# Shaping a minibinder against a universal stress protein

Target, a universal stress protein from unclassified Rhodospirillales (possibly one domain of it): MYKHILIATDGSGLSEKAVKHGVKLAKALKARVTGMTSTPTWLDLHAGPGAMAVASDDYEKEAEANAAKALAPIVRAAKAARVPCATVHVRHPNVWEAIIRTARAKRCDVIVMGSHGRSGMKALVLGSETNKVLAHTRIPVLVHR

Starting binder, 63 residues: MTEREQLEQILRVFGPGEEILPDDVEPAPHQILEAMLVTEDAIFEVWYDPDTGERLYIERPAQ

Predicted complex (target, then binder):
């Protein structure tokens, strides 16, 4: 029985329609939602100890602000639909791994992800992160245009 | 409720529609793949018809 839906976003790839459908899915199933986004750690992006220590505070503040912006559409849609919703900002070098680990830790039983759909194209264009999620989990994944 | 029935409930979020059709069904050239529900046992495609607003659901073998 599907009772906990993970909606994963990077703030740029998950369409408004995908968020709406993911929340509508949760409502129909009487499930709760966790909205999730992932940001690499400062060290994942900036090898070396000295100069990076000086810059890391600004990176972390911006990462938190960007995560909040990415998660806001999910929170608003869940509130409007009266669906229980929590959010998580995961710090991890690999987005796909963060998604799978979070889904497992929170006992999510469906993952919702976006994909690229371009005007005039019939097919979904799956990014490397989406393909890796599909290859490494048995949890049903809804890949949405 | 069976796992199949639960998966069908997921697909119906896109709108009321036809039964899930078998792998030998081909969507029309103008229909657009809107979403895929990828499971361990099968892939369920959601095709959208922009001319009618209706959806077609097709079950494909898992990869």
């Amino acid at each position: 029985m599907y009772k906990h839906i993970l909606i994963a976003t990077d703030g740029s790839g998950l369409s408004e329609k995908a968020v709406k459908h993911g929340v509508k899915l949760a409502k129909a199933l009487k499930a709760r939602v966790t909205g999730m986004t992932s940001t690499p750690t400062w060290l994942d992006l900036h090898a070396g100890p000295g100069a990076m220590a000086v810059a890391s505070d600004d990176y972390e503040k911006e990462a938190e602000a960007n995560a909040a912006k990415a998660l806001a559409p999910i929170v608003r849609a869940a509130k409007a639909a009266r669906v229980p919703c929590a959010t998580v900002h995961v710090r991890h070098p690999n987005v796909w791994e963060a998604i799978i680990r979070t889904a497992r830790a929170k006992r999510c039983d469906v993952i919702v992800m976006g994909s690229h759909g371009r005007s005039g194209m019939k097919a979904l264009v799956l990014g490397s992160e989406t393909n890796k999620v599909l290859a490494h989990t048995r949890i049903p994944v809804l890949v949405h245009r | 409720m069976t796992e199949r029935e639960q998966l069908e409930q997921i697909l119906r979020v896109f709108g009321p529609g036809e039964e899930i059709l078998p792998d030998d069904v081909e969507p029309a050239p103008h229909q657009i793949l809107e979403a895929m529900l990828v499971t361990e046992d099968a892939i369920f495609e959601v095709w959208y018809d922009p001319d009618t607003g209706e959806r077609l659901y097709i079950e494909r073998p898992a990869q």

The binder's first helix lies across target Tyr2 and the helix running through target His21 to Leu29. Its first strand pairs with target Val141 to Arg145, and the loop that follows reaches target Arg138. All structures and binding effects here are computed predictions, not laboratory measurements.

Each mutant is built on, and compared with, the best design so far, called the template. Residues belong to the binder unless marked as the target's.

## The helix and its neighbouring strand

What happens with Phe14Leu in the helix and Leu37Asp in the strand?

Result: The pair is predicted to be strongly deleterious. In the template, Phe14 rests against target His21, Leu142 and His144, and Leu37 also meets target Leu142. The mutant cannot be placed reliably, perhaps because shrinking one side chain and charging the other spoils a shared hydrophobic patch.

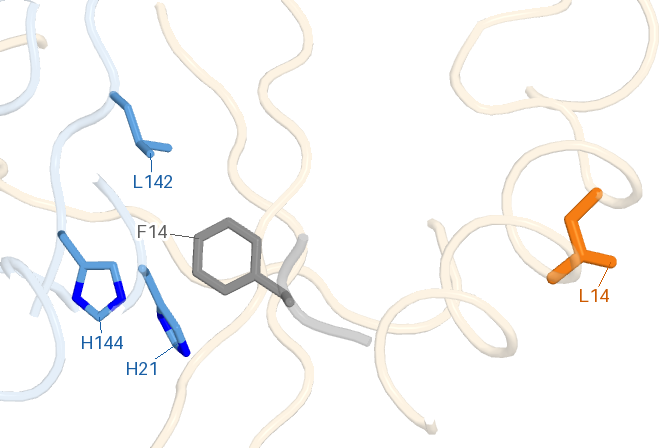
Phe14Leu, overlaid on the template's pose, by target His21, Leu142 and His144, with the old side chain gray, the new orange and the target blue. These views use one predicted model apiece and draw its polar contacts as dashes; some don't hold up in repeat predictions, and the text doesn't count them.

How do two larger helix residues, Ile10Trp and Phe14Trp, fare?

Result: Their effect is predicted to be neutral, so the template stays. Trp14 keeps the old contacts and adds target Leu25, while Trp10 trades target Tyr2 and Leu25 for target Leu29 and Val110. Gln6 and Gln9 each lose a contact, so gains and losses may cancel.

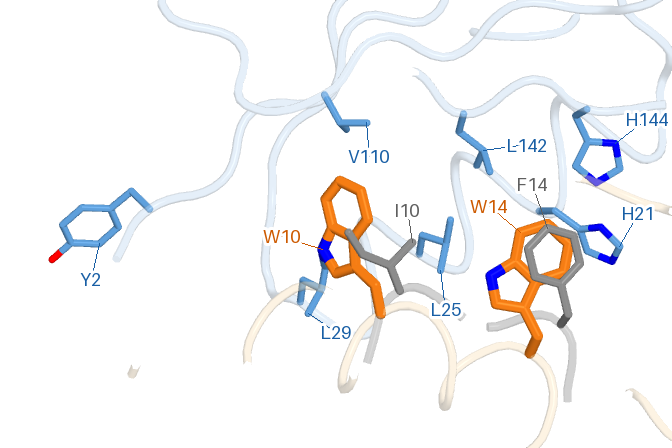
Ile10Trp and Phe14Trp near target Tyr2, His21, Leu25 and Leu29.

What about Gln6Asn and Val13Gln, also in the helix?

Result: This mutant is predicted to be beneficial and becomes the template. Asn6 gives up steady contact with target Met1 and Tyr2. Val13 touches target His21, Lys24 and Leu25, whereas Gln13 lies along target Leu25 and Ala28. Its longer, polar-tipped side chain may suit that surface, though neither replacement is tested alone.

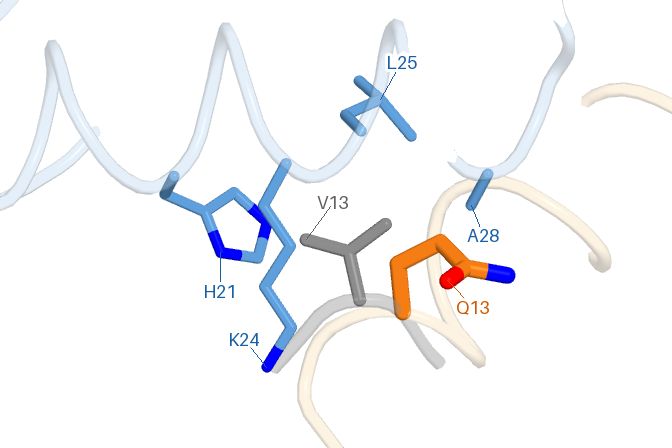
Val13Gln beside target His21, Lys24, Leu25 and Ala28.

How does the strand respond to Leu33Phe and Leu37Ile?

Result: The prediction is deleterious. Phe33 still touches target Leu124 but loses the backbone hydrogen bonds to target Lys122 and Arg145. Ile37 only grazes target Leu142, suggesting that shape matters here as well as hydrophobicity.

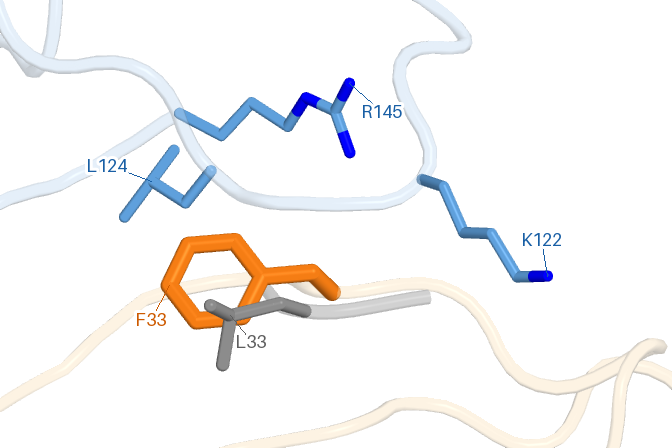
Leu33Phe with target Lys122, Leu124 and Arg145.

What follows from Gln9Phe in the helix and Asp24Gly in a loop?

Result: Together they are predicted to be beneficial, and both enter the template. Gln9 touches target Leu29, while Phe9 covers target Ala28 as well, plausibly burying more nonpolar surface. Position 24 makes no steady target contact either way, but an indirect contribution remains possible.

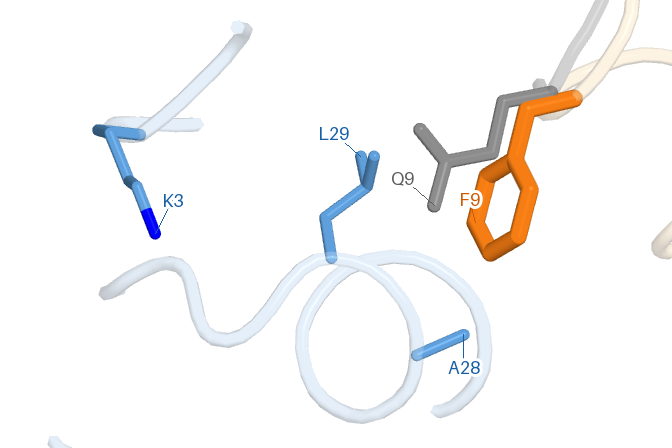
Gln9Phe near target Ala28 and Leu29.

What if Met1Leu, Gln13Asn and Leu37Glu are combined?

Result: A strongly deleterious effect is predicted. Leu1 keeps its contact with target Met1, but the shorter Asn13 loses target Leu25 and Ala28. Glu37 leaves target Leu142 to hydrogen-bond with target Tyr2, and Leu7 loses target Tyr2 and Pro140. One polar bond seems poor payment for so much packing.

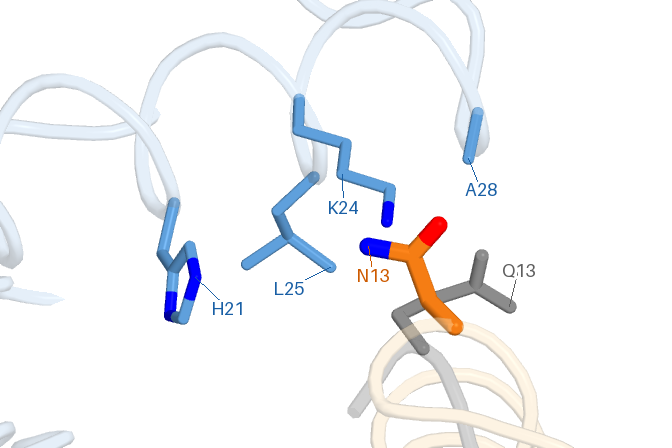
Gln13Asn by target Lys24, Leu25 and Ala28.

How does the helix take two positive charges, Glu3Lys and Gln13Arg?

Result: The mutant is predicted to be deleterious. Position 3 hardly reaches target Tyr2 in either form. Arg13 retains target Leu25 and Ala28 but loses the hydrogen bond to the backbone of target Lys24, which may explain the cost.

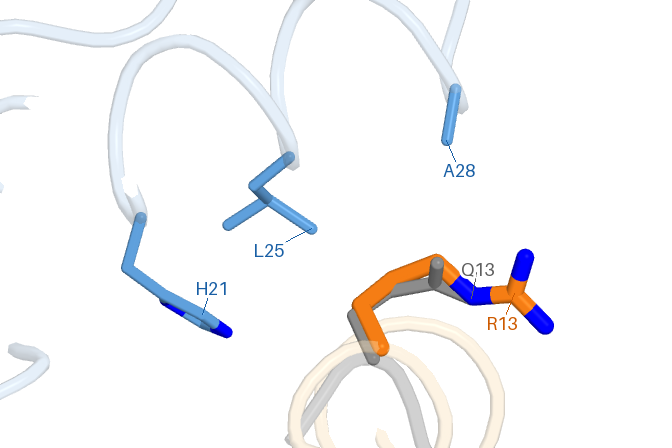
Gln13Arg with target His21, Leu25 and Ala28.

## Along the strand and across to the helix

What do Gln13Asn, Glu34Val and Val38Ile do together?

Result: These replacements are predicted to be deleterious. Val34 and Ile38 preserve their backbone bonds to target Arg145 and Val141. Asn13 again falls short of target Ala28, and Ile32 slips off target Arg145; either loss could matter.

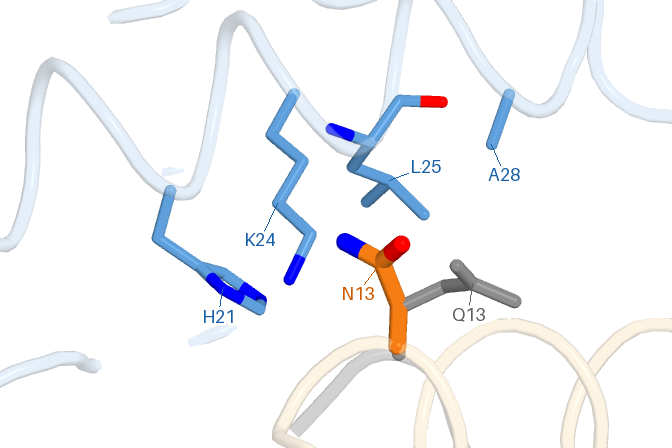
Gln13Asn near target His21, Lys24, Leu25 and Ala28.

What is the effect of Ala35Lys, Leu37Ile and Glu40Asp?

Result: It is predicted to be strongly deleterious. Asp40 keeps the salt bridge to target Arg138, but Ile37 again makes only glancing contact. Lys35 extends from target His144 onto target Leu142, while Phe14 loses target His21 and His144. The long lysine may be crowding the ring.

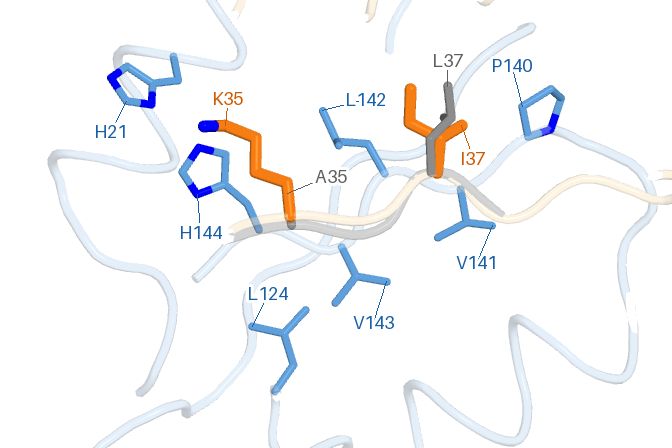
Ala35Lys and Leu37Ile by target Pro140, Leu142 and His144.

How do the aromatic replacements Asn6Tyr and Val38Trp fare?

Result: The predicted outcome is neutral, and neither is kept. Trp38 holds target Leu134 and Val141 as valine does, so there appears to be room. Asn6 touches target Tyr2 in this template; Tyr6 instead reaches target Met1, Leu29 and Asp109. Lost contacts at Leu7, Ile10 and Gln13 may offset that gain.

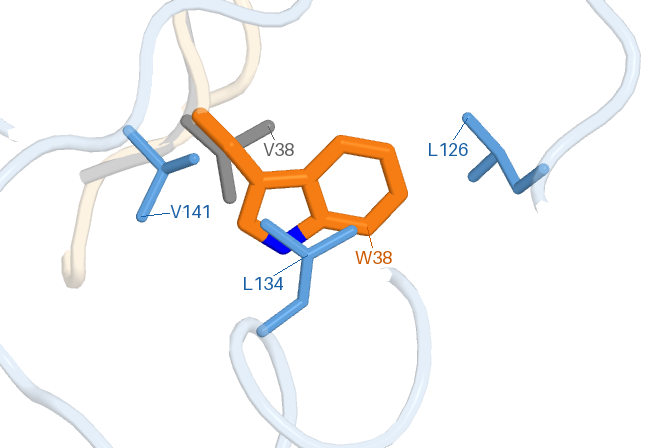
Val38Trp with target Leu126, Leu134 and Val141.

What happens when Asn6Ser accompanies Phe14Trp?

Result: This combination is predicted to be deleterious. Ser6 still meets target Tyr2, and Trp14 still meets target His21, Leu142 and His144. The contacts offer no explanation.

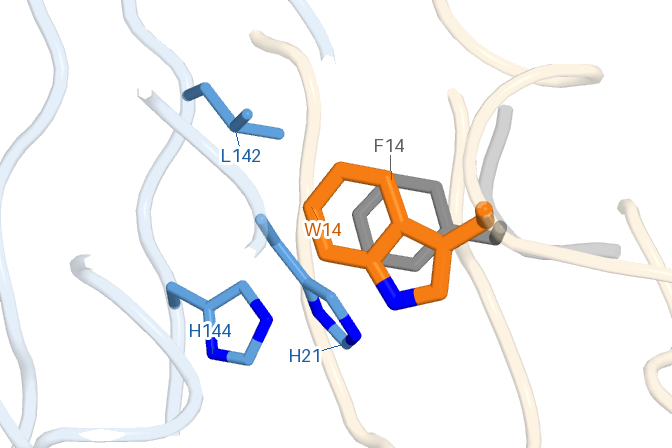
Phe14Trp against target His21, Leu142 and His144.

What about Leu7Phe, Pro29Met and Leu37Tyr, in helix, loop and strand respectively?

Result: The trio is predicted to be strongly deleterious. Position 29 only brushes target Lys122 throughout. Tyr37 keeps target Leu142 and hydrogen-bonds to target His21, but Phe14 loses target Leu142, Gln13 loses target Leu25, and Phe7 lacks leucine's contacts with target Tyr2 and Pro140. Extra bulk at 37 may push the helix aside.

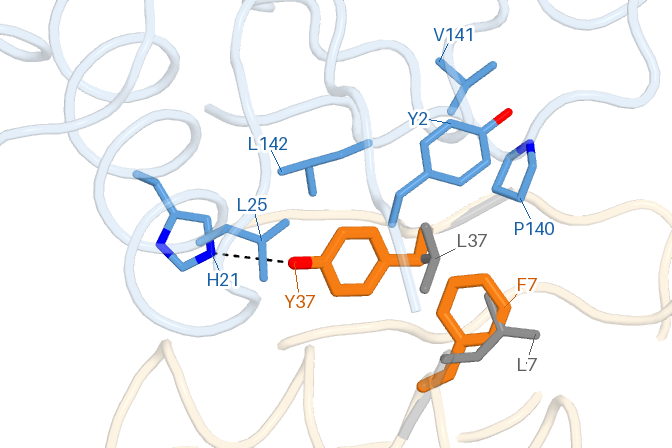
Leu7Phe and Leu37Tyr near target Tyr2, His21, Pro140 and Leu142.

How do Ile32Pro and Glu34Gln affect the start of the strand?

Result: They are predicted to be deleterious. Gln34 keeps its backbone bond to target Arg145, but Pro32 largely loses isoleucine's packing against that residue. Proline fits strands poorly, and removing the negative charge near target Lys17 may also count.

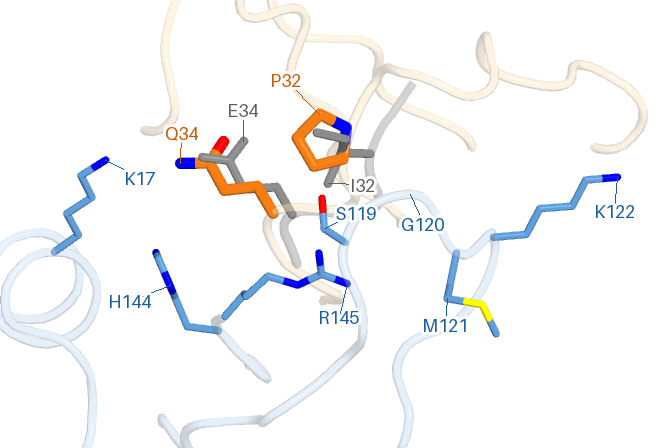
Ile32Pro and Glu34Gln near target Lys17, Lys122 and Arg145.

## The helix face and the strand's edge

What comes of Phe9Glu with Gln13Ala?

Result: The predicted effect is deleterious. Glu9 keeps target Leu29, and Ala13 keeps target Lys24 and Leu25, but both lose target Ala28. Uncovering this nonpolar spot is a plausible cause.

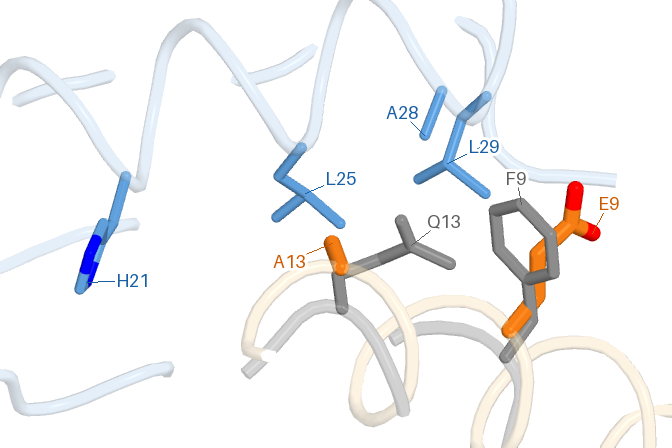
Phe9Glu and Gln13Ala by target Leu25, Ala28 and Leu29.

And Asn6His with Phe9Ala?

Result: This pair is also predicted to be deleterious. His6 shifts from target Tyr2 to target Lys3. Ala9 loses target Ala28 and scarcely reaches target Leu29, consistent with position 9 needing a large nonpolar side chain.

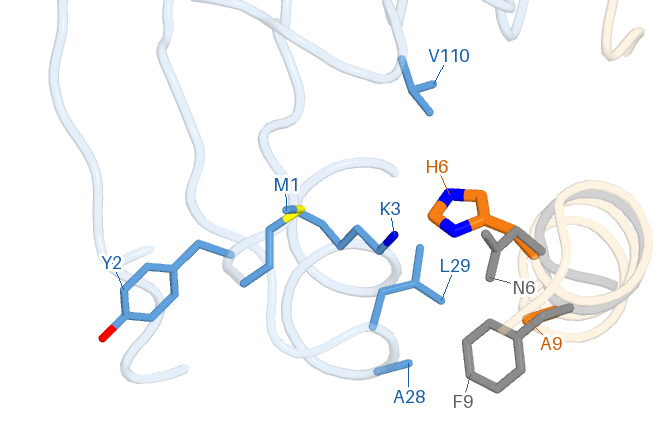
Asn6His and Phe9Ala near target Tyr2, Lys3, Ala28 and Leu29.

How does the strand handle Glu34Lys and Met36Tyr?

Result: The change is predicted to be deleterious. Tyr36 retains target Leu124 and Leu126 and adds packing against target Val143. However, Lys34 sits near the like-charged target Lys17, and Leu33 loses its backbone bonds to target Lys122 and Arg145. Repulsion, crowding or both may loosen this end.

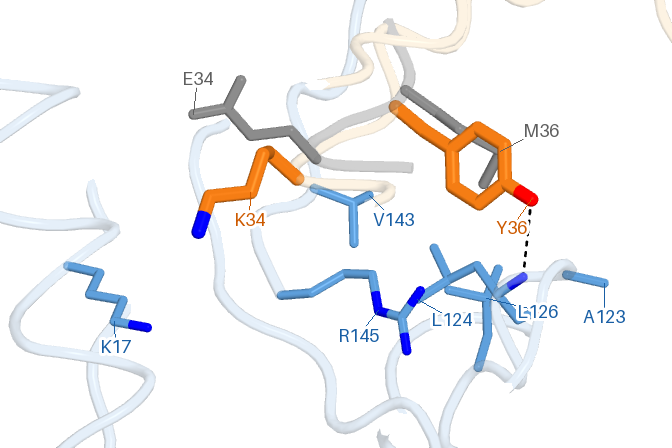
Glu34Lys and Met36Tyr with target Lys17, Leu124, Leu126 and Val143.

## The helix and the loops

What happens with Leu7Phe alongside the loop replacements Leu21Gln and Ala62Pro?

Result: The set is predicted to be beneficial, and all three join the template. With Leu37 in place, Phe7 meets target Tyr2 and Pro140, as Leu7 does, and a ring may pack better against their rings. Thr39 loses target Pro140. Neither loop position has a steady target contact, so the source of the gain is uncertain.

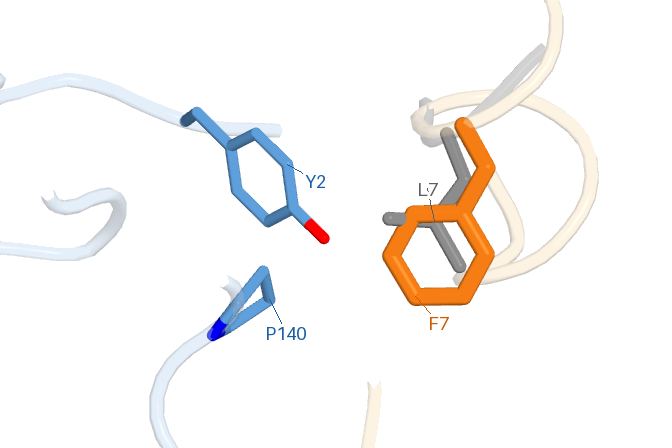
Leu7Phe with target Tyr2 and Pro140.

What do two leucines, Phe14Leu and Glu40Leu, bring?

Result: A deleterious outcome is predicted. Leu14 keeps target His21 and Leu142 and gains a backbone hydrogen bond with the former, but loses target His144. Leu40 touches target Arg138 yet cannot form the salt bridge. Either loss could be responsible.

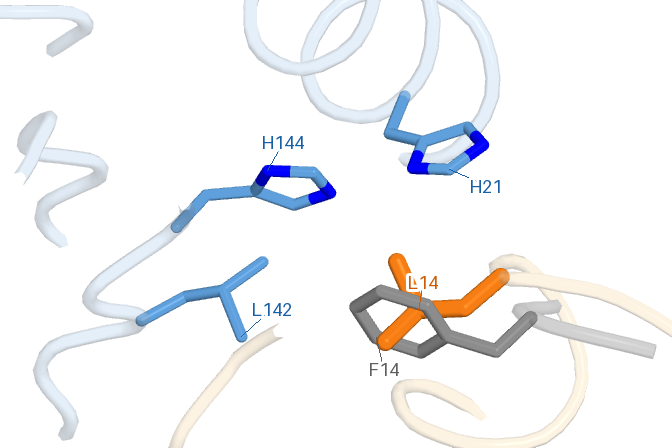
Phe14Leu near target His21, Leu142 and His144.

How do Asn6Gln and Glu40Asp compare with the template?

Result: They are predicted to be neutral and are not kept. Gln6 exchanges target Tyr2 for faint contact with target Met1 and Lys3, while Asp40 preserves the salt bridge to target Arg138. Either acid seems able to serve there.

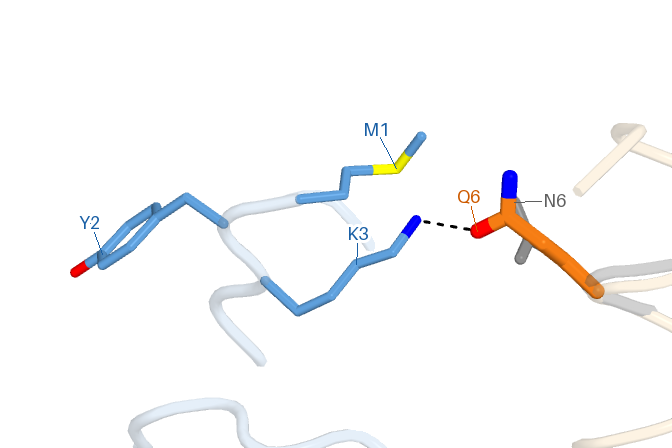
Asn6Gln by target Met1, Tyr2 and Lys3.

## What this target wants

The best design carries Gln6Asn, Leu7Phe, Gln9Phe, Val13Gln, Leu21Gln, Asp24Gly and Ala62Pro. It is predicted to be far better than the start, with a confidently modelled interface.

Its sequence is: MTERENFEFILRQFGPGEEIQPDGVEPAPHQILEAMLVTEDAIFEVWYDPDTGERLYIERPPQ

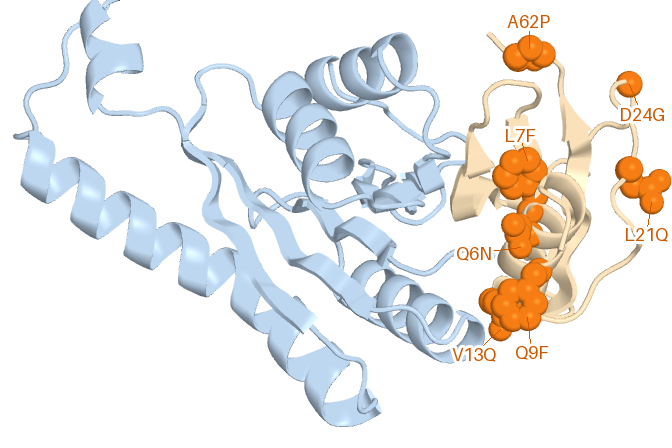
The final complex, with the target pale blue, the binder pale orange and side chains that differ from the start as orange spheres.

Every mutant combines replacements, so preferences at single positions are inferences. On the helix, the predictions favor broad nonpolar coverage: Phe7 and Ile10 at target Tyr2, Phe9 over target Ala28 and Leu29, and Phe14 against target His21, Leu142 and His144. They favor glutamine at 13, which reaches target Ala28 while bonding to the backbone of target Lys24. Position 6 appears more permissive.

On the strand, they favor intact backbone pairing at 33, 34, 36 and 38, with hydrophobic side chains at 32, 33, 36 and 38, glutamate at 34 and a small residue at 35. Leucine at 37 stands out, since every mutant that replaces it is predicted to be deleterious. An acid at 40 complements target Arg138.

The predictions argue against charge, β-branching or added bulk at 37, smaller side chains at 9, 13 or 14, proline at 32, and lysine at 34 or 35.